Researcher: The target is a pyridoxamine 5'-phosphate oxidase N-terminal domain-containing protein from Actinomycetes.

Target sequence: MTPEEARDRFTAARVARLATVSADGVPHLVPVTFAVRGDVVVFAVDHKPKSTTALRRLRNIESNPAVCFLADGYAEDWSRLWWARADGVARVEPPGAEPVAWLVAKYEQYAQRPPEHAVVVTDVHTWSGWAGS

Starting nanobody sequence: QLQLVESGGGLVQPGGSLRLSCEASGFSISTHAMYWYRQAPGKQRELVAFISIKGITKYADSVKGRFTISRDNAKNTVYLQMNSLRPEDTAIYYCVTHDIGEESIETYWGKGTPVTVSS

Here is the predicted structure of the unmutated complex.
């Protein structure tokens, strides 16, 4: 799979798995909804009235901004298996108009309740992937 | 009370250099990622540079190779060394950090320090 094919498949996915690393080197893996424009991946961090695990990934990113996103497809016909990965450098930002608009365009839930607290912006330096066949 | 105070801005000719400082109080910068943003007249704020807790740096493409972010944890101060300044670098420069709690995130901005690059 070429880097461009990996980016295209990743972009079309609805959920990815985000890997971050704590200050102590402990891995953290969570699902995220996200949007892609060019080599930029964005996701929003909303809070609930009580604490959420979402804030742990922000603390991880502020300690070590190296991140990885994985999207994959499983089918019983293994010739249709695939995965795509984005490796990059993340940062925490207040909700900017463009990242919010990208998420709103992809998810009706964000269109109805736009993110208000933070977004994470990742500059992807490596797209990679694999497909069965 | 978290506070960020920028200094070192001023008027400089194109090709010149300035060093901005951001002194933090009420927290230790050693436990926070630190950011420089700027806002030119009539434009939106934009990220200029950041430095992670572990010292990893990232720069906006427009300033790569000309600007350097650094920190001195003993002085609780973050710096932005700006070399080869251009008129398009004219802006108010802000020091920024996030305070990430268990249930909330708060973003803190300094008051800003103006930089003018003009002949």
């Amino acid at each position: 799979m070429t880097p461009e094919e990996a980016r295209d498949r990743f972009t079309a996915a609805r959920v990815a798995r985000l890997a971050t690393v704590s200050a102590d080197g402990v891995p953290h893996l969570v699902p995220v909804t996200f949007a892609v424009r060019g080599d930029v991946v964005v996701f929003a961090v909303d809070h609930k009235p009580k604490s959420t695990t979402a804030l742990r990934r922000l603390r991880n990113i502020e300690s070590n901004p190296a991140v990885c996103f994985l999207a994959d497809g499983y089918a019983e016909d293994w010739s249709r298996l695939w995965w795509a990965r984005a490796d990059g450098v993340a940062r925490v930002e207040p909700p900017g108009a463009e990242p919010v608009a990208w998420l709103v365009a992809k998810y009706e839930q964000y269109a109805q309740r736009p993110p208000e607290h933070a977004v994470v912006v990742t500059d992807v330096h490596t797209w990679s992937g694999w497909a069965g066949s | 009370q978290l506070q960020l105070v920028e200094s070192g801005g001023g008027l400089v000719q194109p090709g010149g250099s300035l060093r901005l400082s951001c002194e933090a109080s009420g927290f230790s910068i050693s436990t926070h990622a630190m950011y420089w943003y700027r806002q030119a007249p009539g434009k939106q704020r934009e990220l200029v540079a950041f430095i992670s807790i572990k010292g990893i740096t990232k720069y906006a493409d427009s300033v790569k190779g000309r600007f350097t972010i650094s920190r001195d944890n003993a002085k609780n101060t973050v710096y932005l060394q700006m070399n080869s300044l251009r008129p398009e670098d004219t802006a108010i420069y802000y020091c920024v950090t996030h305070d990430i709690g268990e249930e909330s995130i708060e973003t803190y901005w300094g008051k800003g320090t103006p930089v003018t690059v003009s002949s």

Modeller: All the structures and outcomes discussed here are computed predictions that no measurement has verified.

Researcher: The first trial is T107I, in the binder's CDR3. What does it do?

Modeller: T107 only grazes target P94. With isoleucine, predicted affinity decreases, and the model finds no reliable binding arrangement. Such a marginal contact does not explain the loss, and the starting design remains the running best.

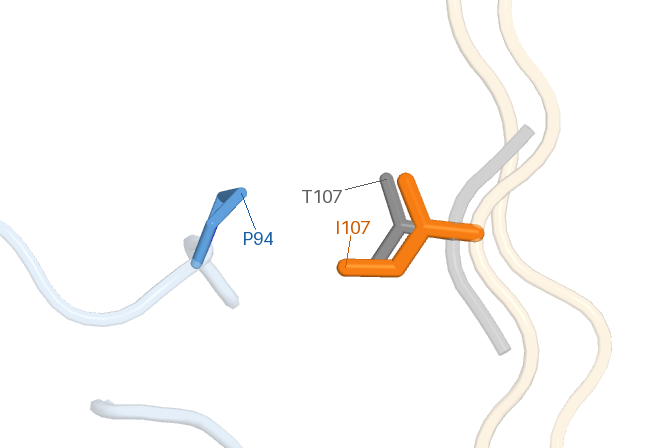
T107I beside target P94, with the old side chain in gray, the new one in orange and target residues in blue. Throughout, dashed lines are the polar contacts of just the one model drawn; some don't hold up in repeat predictions, and the text doesn't count them.

Researcher: What about I56L, in the binder's CDR2?

Modeller: I56 rests against target P65. Leucine is predicted to destabilize the complex, so it is dropped. The binder's placement becomes uncertain, leaving no new contacts to read. Leucine has the same size but branches farther from the backbone, which may fit less well in this design.

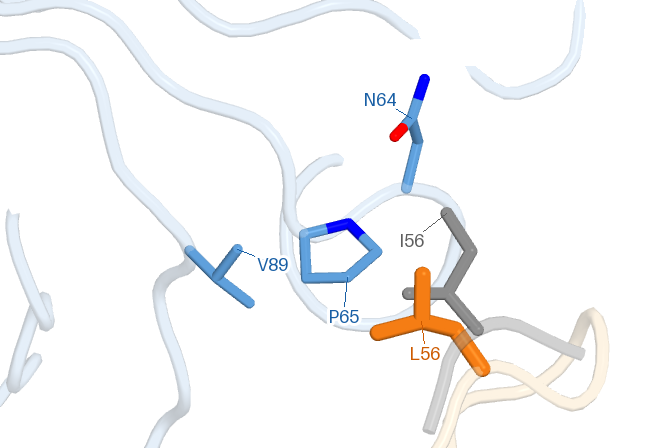
I56L with target N64, P65 and V89.

Researcher: How does K54Y fare, in the same loop?

Modeller: Binder K54 lies against target S63, and their backbones share a hydrogen bond. Tyrosine is computed to be unfavorable, and no dependable complex emerges. A backbone bond does not itself require lysine, so perhaps the rigid ring is hard to accommodate where the chains approach so closely. K54 stays.

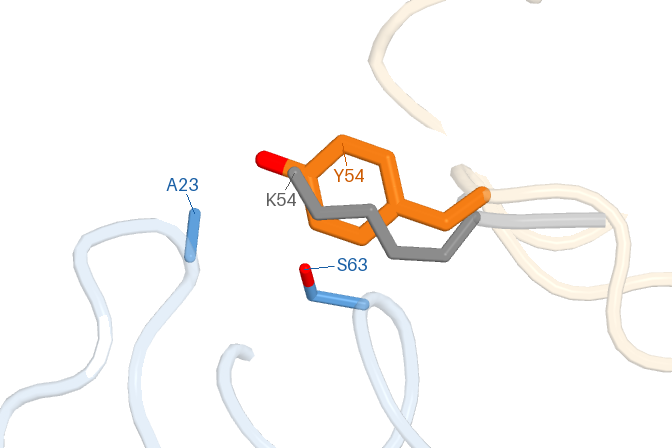
K54Y with target A23 and S63.

Researcher: And A33H, in the binder's CDR1?

Modeller: The small A33 side chain touches target E62. The histidine variant is less likely to bind, by the model, and is set aside. It cannot be positioned with confidence, but a plausible reason is that a ring crowds a space suited to a methyl group.

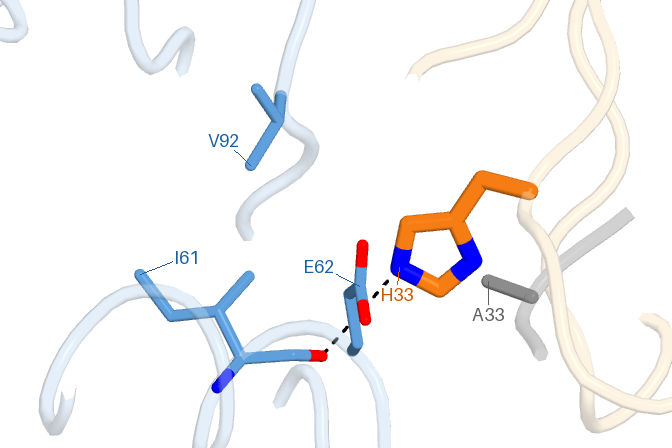
A33H with target I61, E62 and V92.

Researcher: What happens with F50V, in the binder's CDR2?

Modeller: F50 lays its ring against target P65 and R91. Valine is predicted to be harmful, with no clear docking arrangement, so F50 is retained. Proline rings and arginine side chains both pair well with aromatic faces, and valine is probably too short to span them.

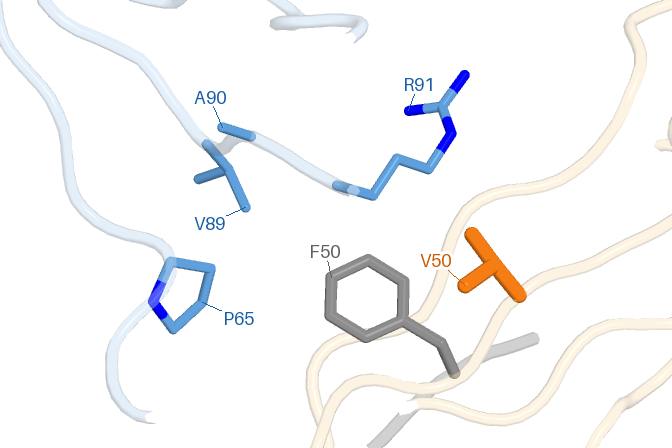
F50V with target P65, V89, A90 and R91.

Researcher: What does the pair Y35S/I53H do?

Modeller: In the binder's CDR1, Y35 hydrogen-bonds to target E62 and the backbone of target V92. In CDR2, I53 contacts target E62 and S63, with a backbone-to-backbone hydrogen bond to E62. Predicted affinity decreases, the binding geometry is unresolved, and neither substitution is kept. Serine lacks tyrosine's reach, and histidine may disturb the CDR2 fit, but their effects cannot be separated.

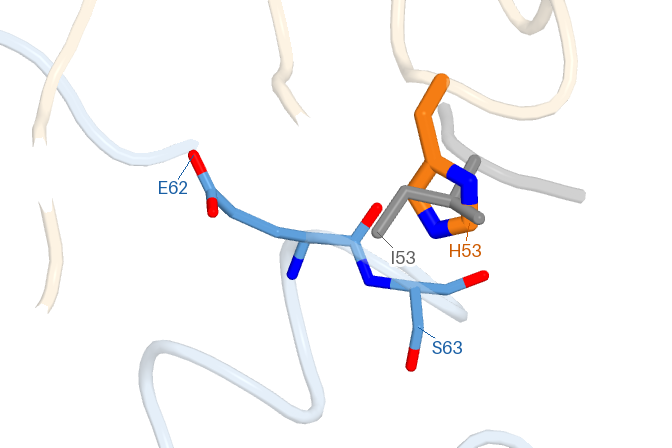
I53H with target E62 and S63.

Researcher: How about H98K/I105T, both in the binder's CDR3?

Modeller: H98 sits against target E62, V92 and P94 and hydrogen-bonds to the V92 backbone, while I105 touches target H117. The pair is predicted to destabilize the complex and is discarded. No trustworthy structure results. Flexible lysine may replace the ring poorly, or threonine may offer too little nonpolar surface, or both.

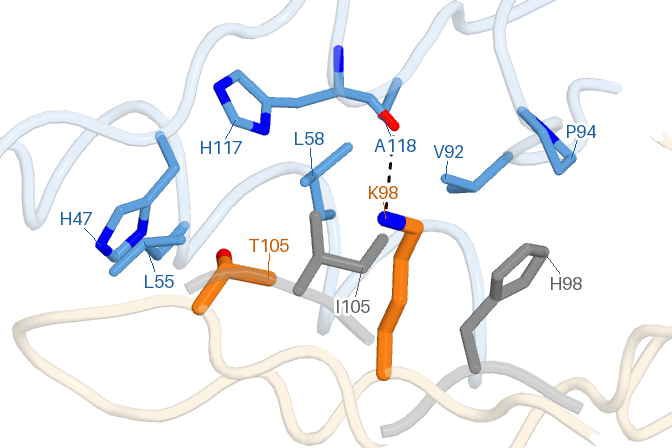
H98K/I105T with target H47, L55, L58, V92, P94, H117 and A118.

Researcher: Back at binder position 56, what does I56V do?

Modeller: Isoleucine leans on target P65, and shortening it to valine is predicted to be harmless, with no clear gain. Valine still reaches P65, suggesting that isoleucine's extra carbon adds little. The starting design is still the running best.

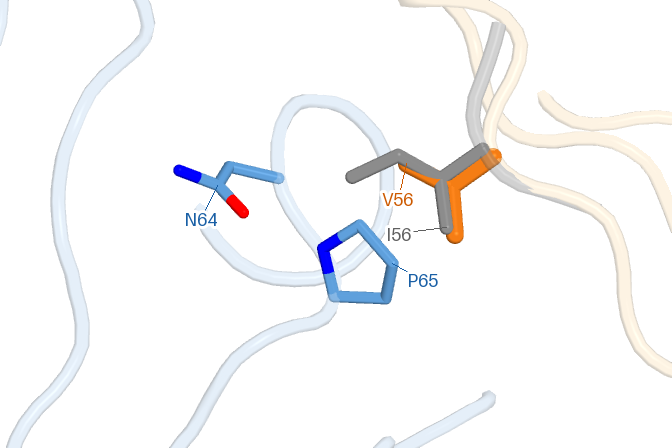
I56V with target N64 and P65.

Researcher: What about S104G, in the binder's CDR3?

Modeller: S104 makes only glancing contact with target L55. Glycine is computed to be unfavorable, and the model cannot settle on a placement, so serine stays. The contacts offer little explanation, though glycine might make the loop too flexible.

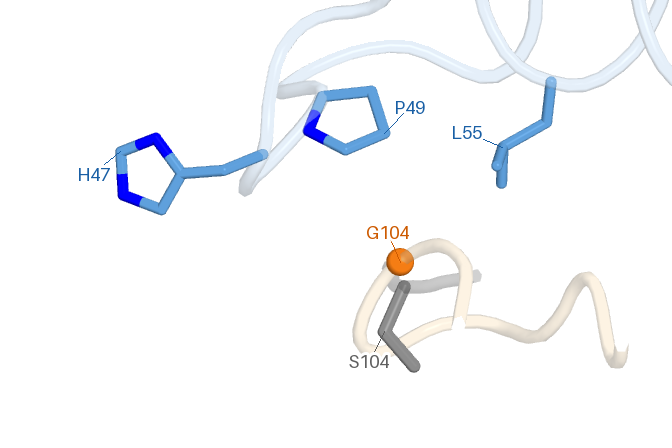
S104G with target H47, P49 and L55.

Researcher: And I100L, in that same loop?

Modeller: Binder I100 nestles among L55, L58, R59 and E62 on a helical part of the target. With leucine the design is less likely to bind, by the model, and I100 is retained. There is no reliable view of the new contacts. Both residues are hydrophobic, so the preference probably reflects shape.

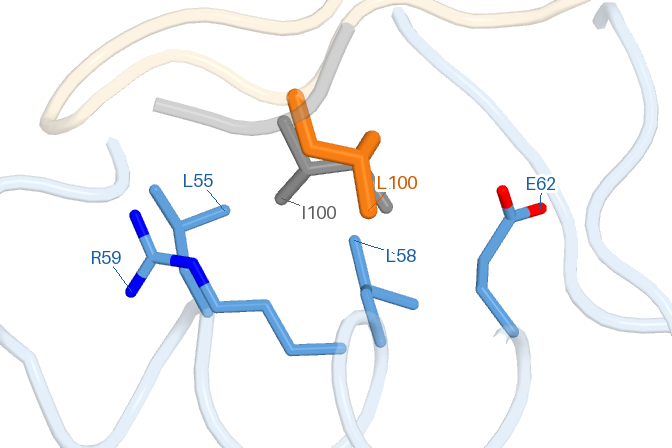
I100L with target L55, L58, R59 and E62.

Researcher: What comes of H98I/E103T, in the binder's CDR3?

Modeller: H98 contacts target E62, V92 and P94 and bonds to the V92 backbone, while E103 brushes target H47, P49 and L55. Predicted affinity increases, and this becomes the running best.

I98 lies against target V92, E93 and P94 without that hydrogen bond, and T103 skims target K50 and L55. Elsewhere, binder Y35 gains contact with target E93, binder Y37 meets target P94, and binder K54 gains a hydrogen bond to the target's S63 backbone. Target E62 loses its contact with binder A33 and its bond to Y35, and binder L47 leaves target R91. The gain may come from this broader resettling, and neither substitution can be credited alone.

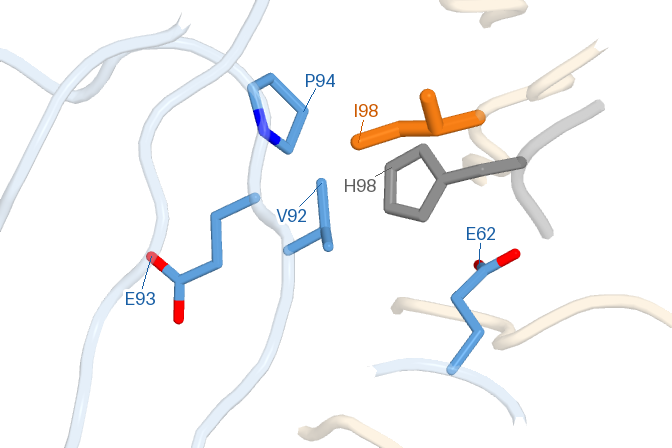
H98I with target E62, V92, E93 and P94.

Researcher: On that background, what does I53T do in CDR2?

Modeller: Binder I53 now rests on target E62. Threonine leaves predicted affinity about the same and is not carried forward. It hydrogen-bonds to the E62 backbone, so a polar contact may make up for the lost nonpolar one.

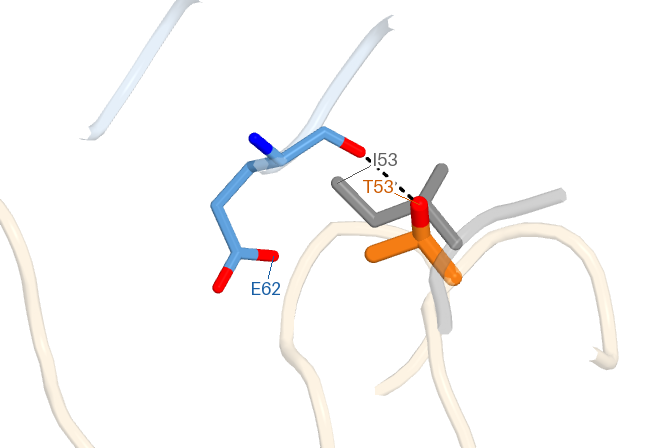
I53T with target E62.

Researcher: How does I56L fare in this running best?

Modeller: Binder I56 still touches target P65. This time leucine is computed to be neutral, and the running best keeps isoleucine. L56 gives up P65 and only grazes target V89. The earlier penalty therefore seems to depend on the rest of the interface, which may now tolerate a looser contact here.

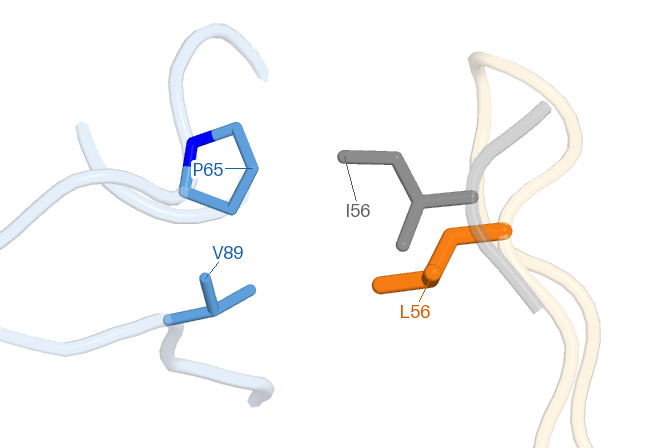
I56L with target P65 and V89.

Researcher: What about K58H, in the binder's CDR2?

Modeller: K58 forms a salt bridge with target D123, but also lies against target R91, bringing positive charges together. Histidine is predicted to be helpful and joins the running best. H58 keeps contact with R91 and hydrogen-bonds to it. Histidine is mostly uncharged at neutral pH, so relief of repulsion and the new bond probably outweigh the lost salt bridge.

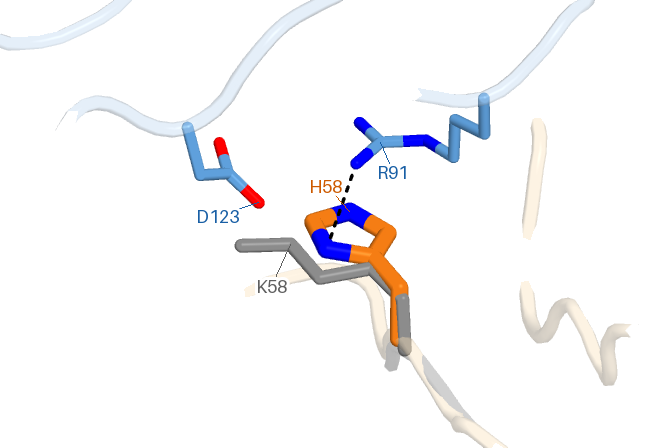
K58H with target R91 and D123.

Researcher: And I98H, which returns that CDR3 position to its starting residue?

Modeller: Binder I98 contacts target V92, E93 and P94. Histidine is predicted to stabilize the complex and is kept. H98 touches V92 and again bonds to its backbone. Binder A33 regains target E62, while binder Y35 gives up target V92 and E93, including its bond to the V92 backbone, to lie against E62 and hydrogen-bond to it.

Histidine may suit this site because it satisfies a backbone polar group while letting CDR1 engage E62. The result also hints that E103T drove the earlier paired gain, although K58H has since changed the background.

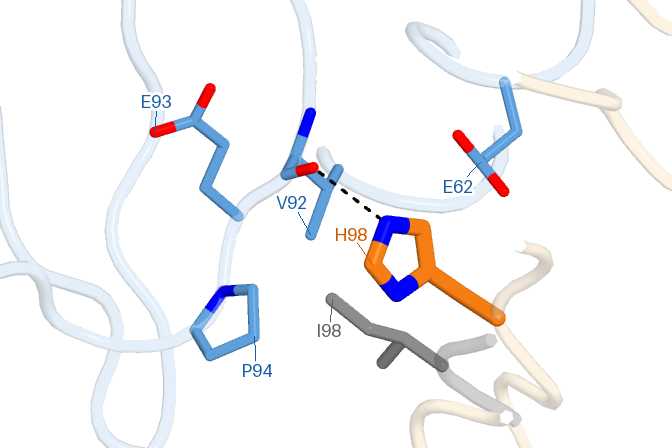
I98H with target E62, V92, E93 and P94.

Researcher: Which design ranks highest overall?

Modeller: The one carrying K58H/E103T relative to the start. Its predicted affinity is far higher, and its interface is modelled with confidence.

Final sequence: QLQLVESGGGLVQPGGSLRLSCEASGFSISTHAMYWYRQAPGKQRELVAFISIKGITHYADSVKGRFTISRDNAKNTVYLQMNSLRPEDTAIYYCVTHDIGETSIETYWGKGTPVTVSS

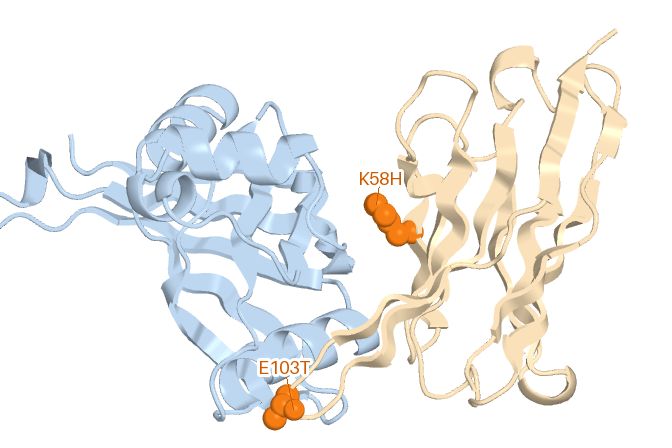
The whole final complex, with the target in pale blue, the binder in pale orange and the K58H/E103T side chains as orange spheres.

Researcher: What does this target want from a binder?

Modeller: Around target E62, the predictions favor a binder with small A33, a long hydrogen-bonding Y35, and I100 fitted against target L58, R59 and E62. Binder H98 supplies a polar ring for the target's V92 backbone. The backbones of binder I53, K54 and G101 bond to target E62, S63 and R59, respectively.

Over target P65, they favor aromatic F50 and isoleucine or valine at binder position 56. Near target R91 and D123, histidine is preferred to lysine at binder position 58. Its hydrogen bond goes to D123 in the final model, so the exact partner is uncertain. Threonine at binder position 103 belongs to the best combination, though it is never tested alone.

The predictions argue against rings at binder positions 33 and 54, valine at 50, leucine at 100, glycine at 104 and isoleucine at 107, and against the pairs Y35S/I53H and H98K/I105T. Overall, they favor closely fitting shapes and hydrogen bonds that keep like charges apart.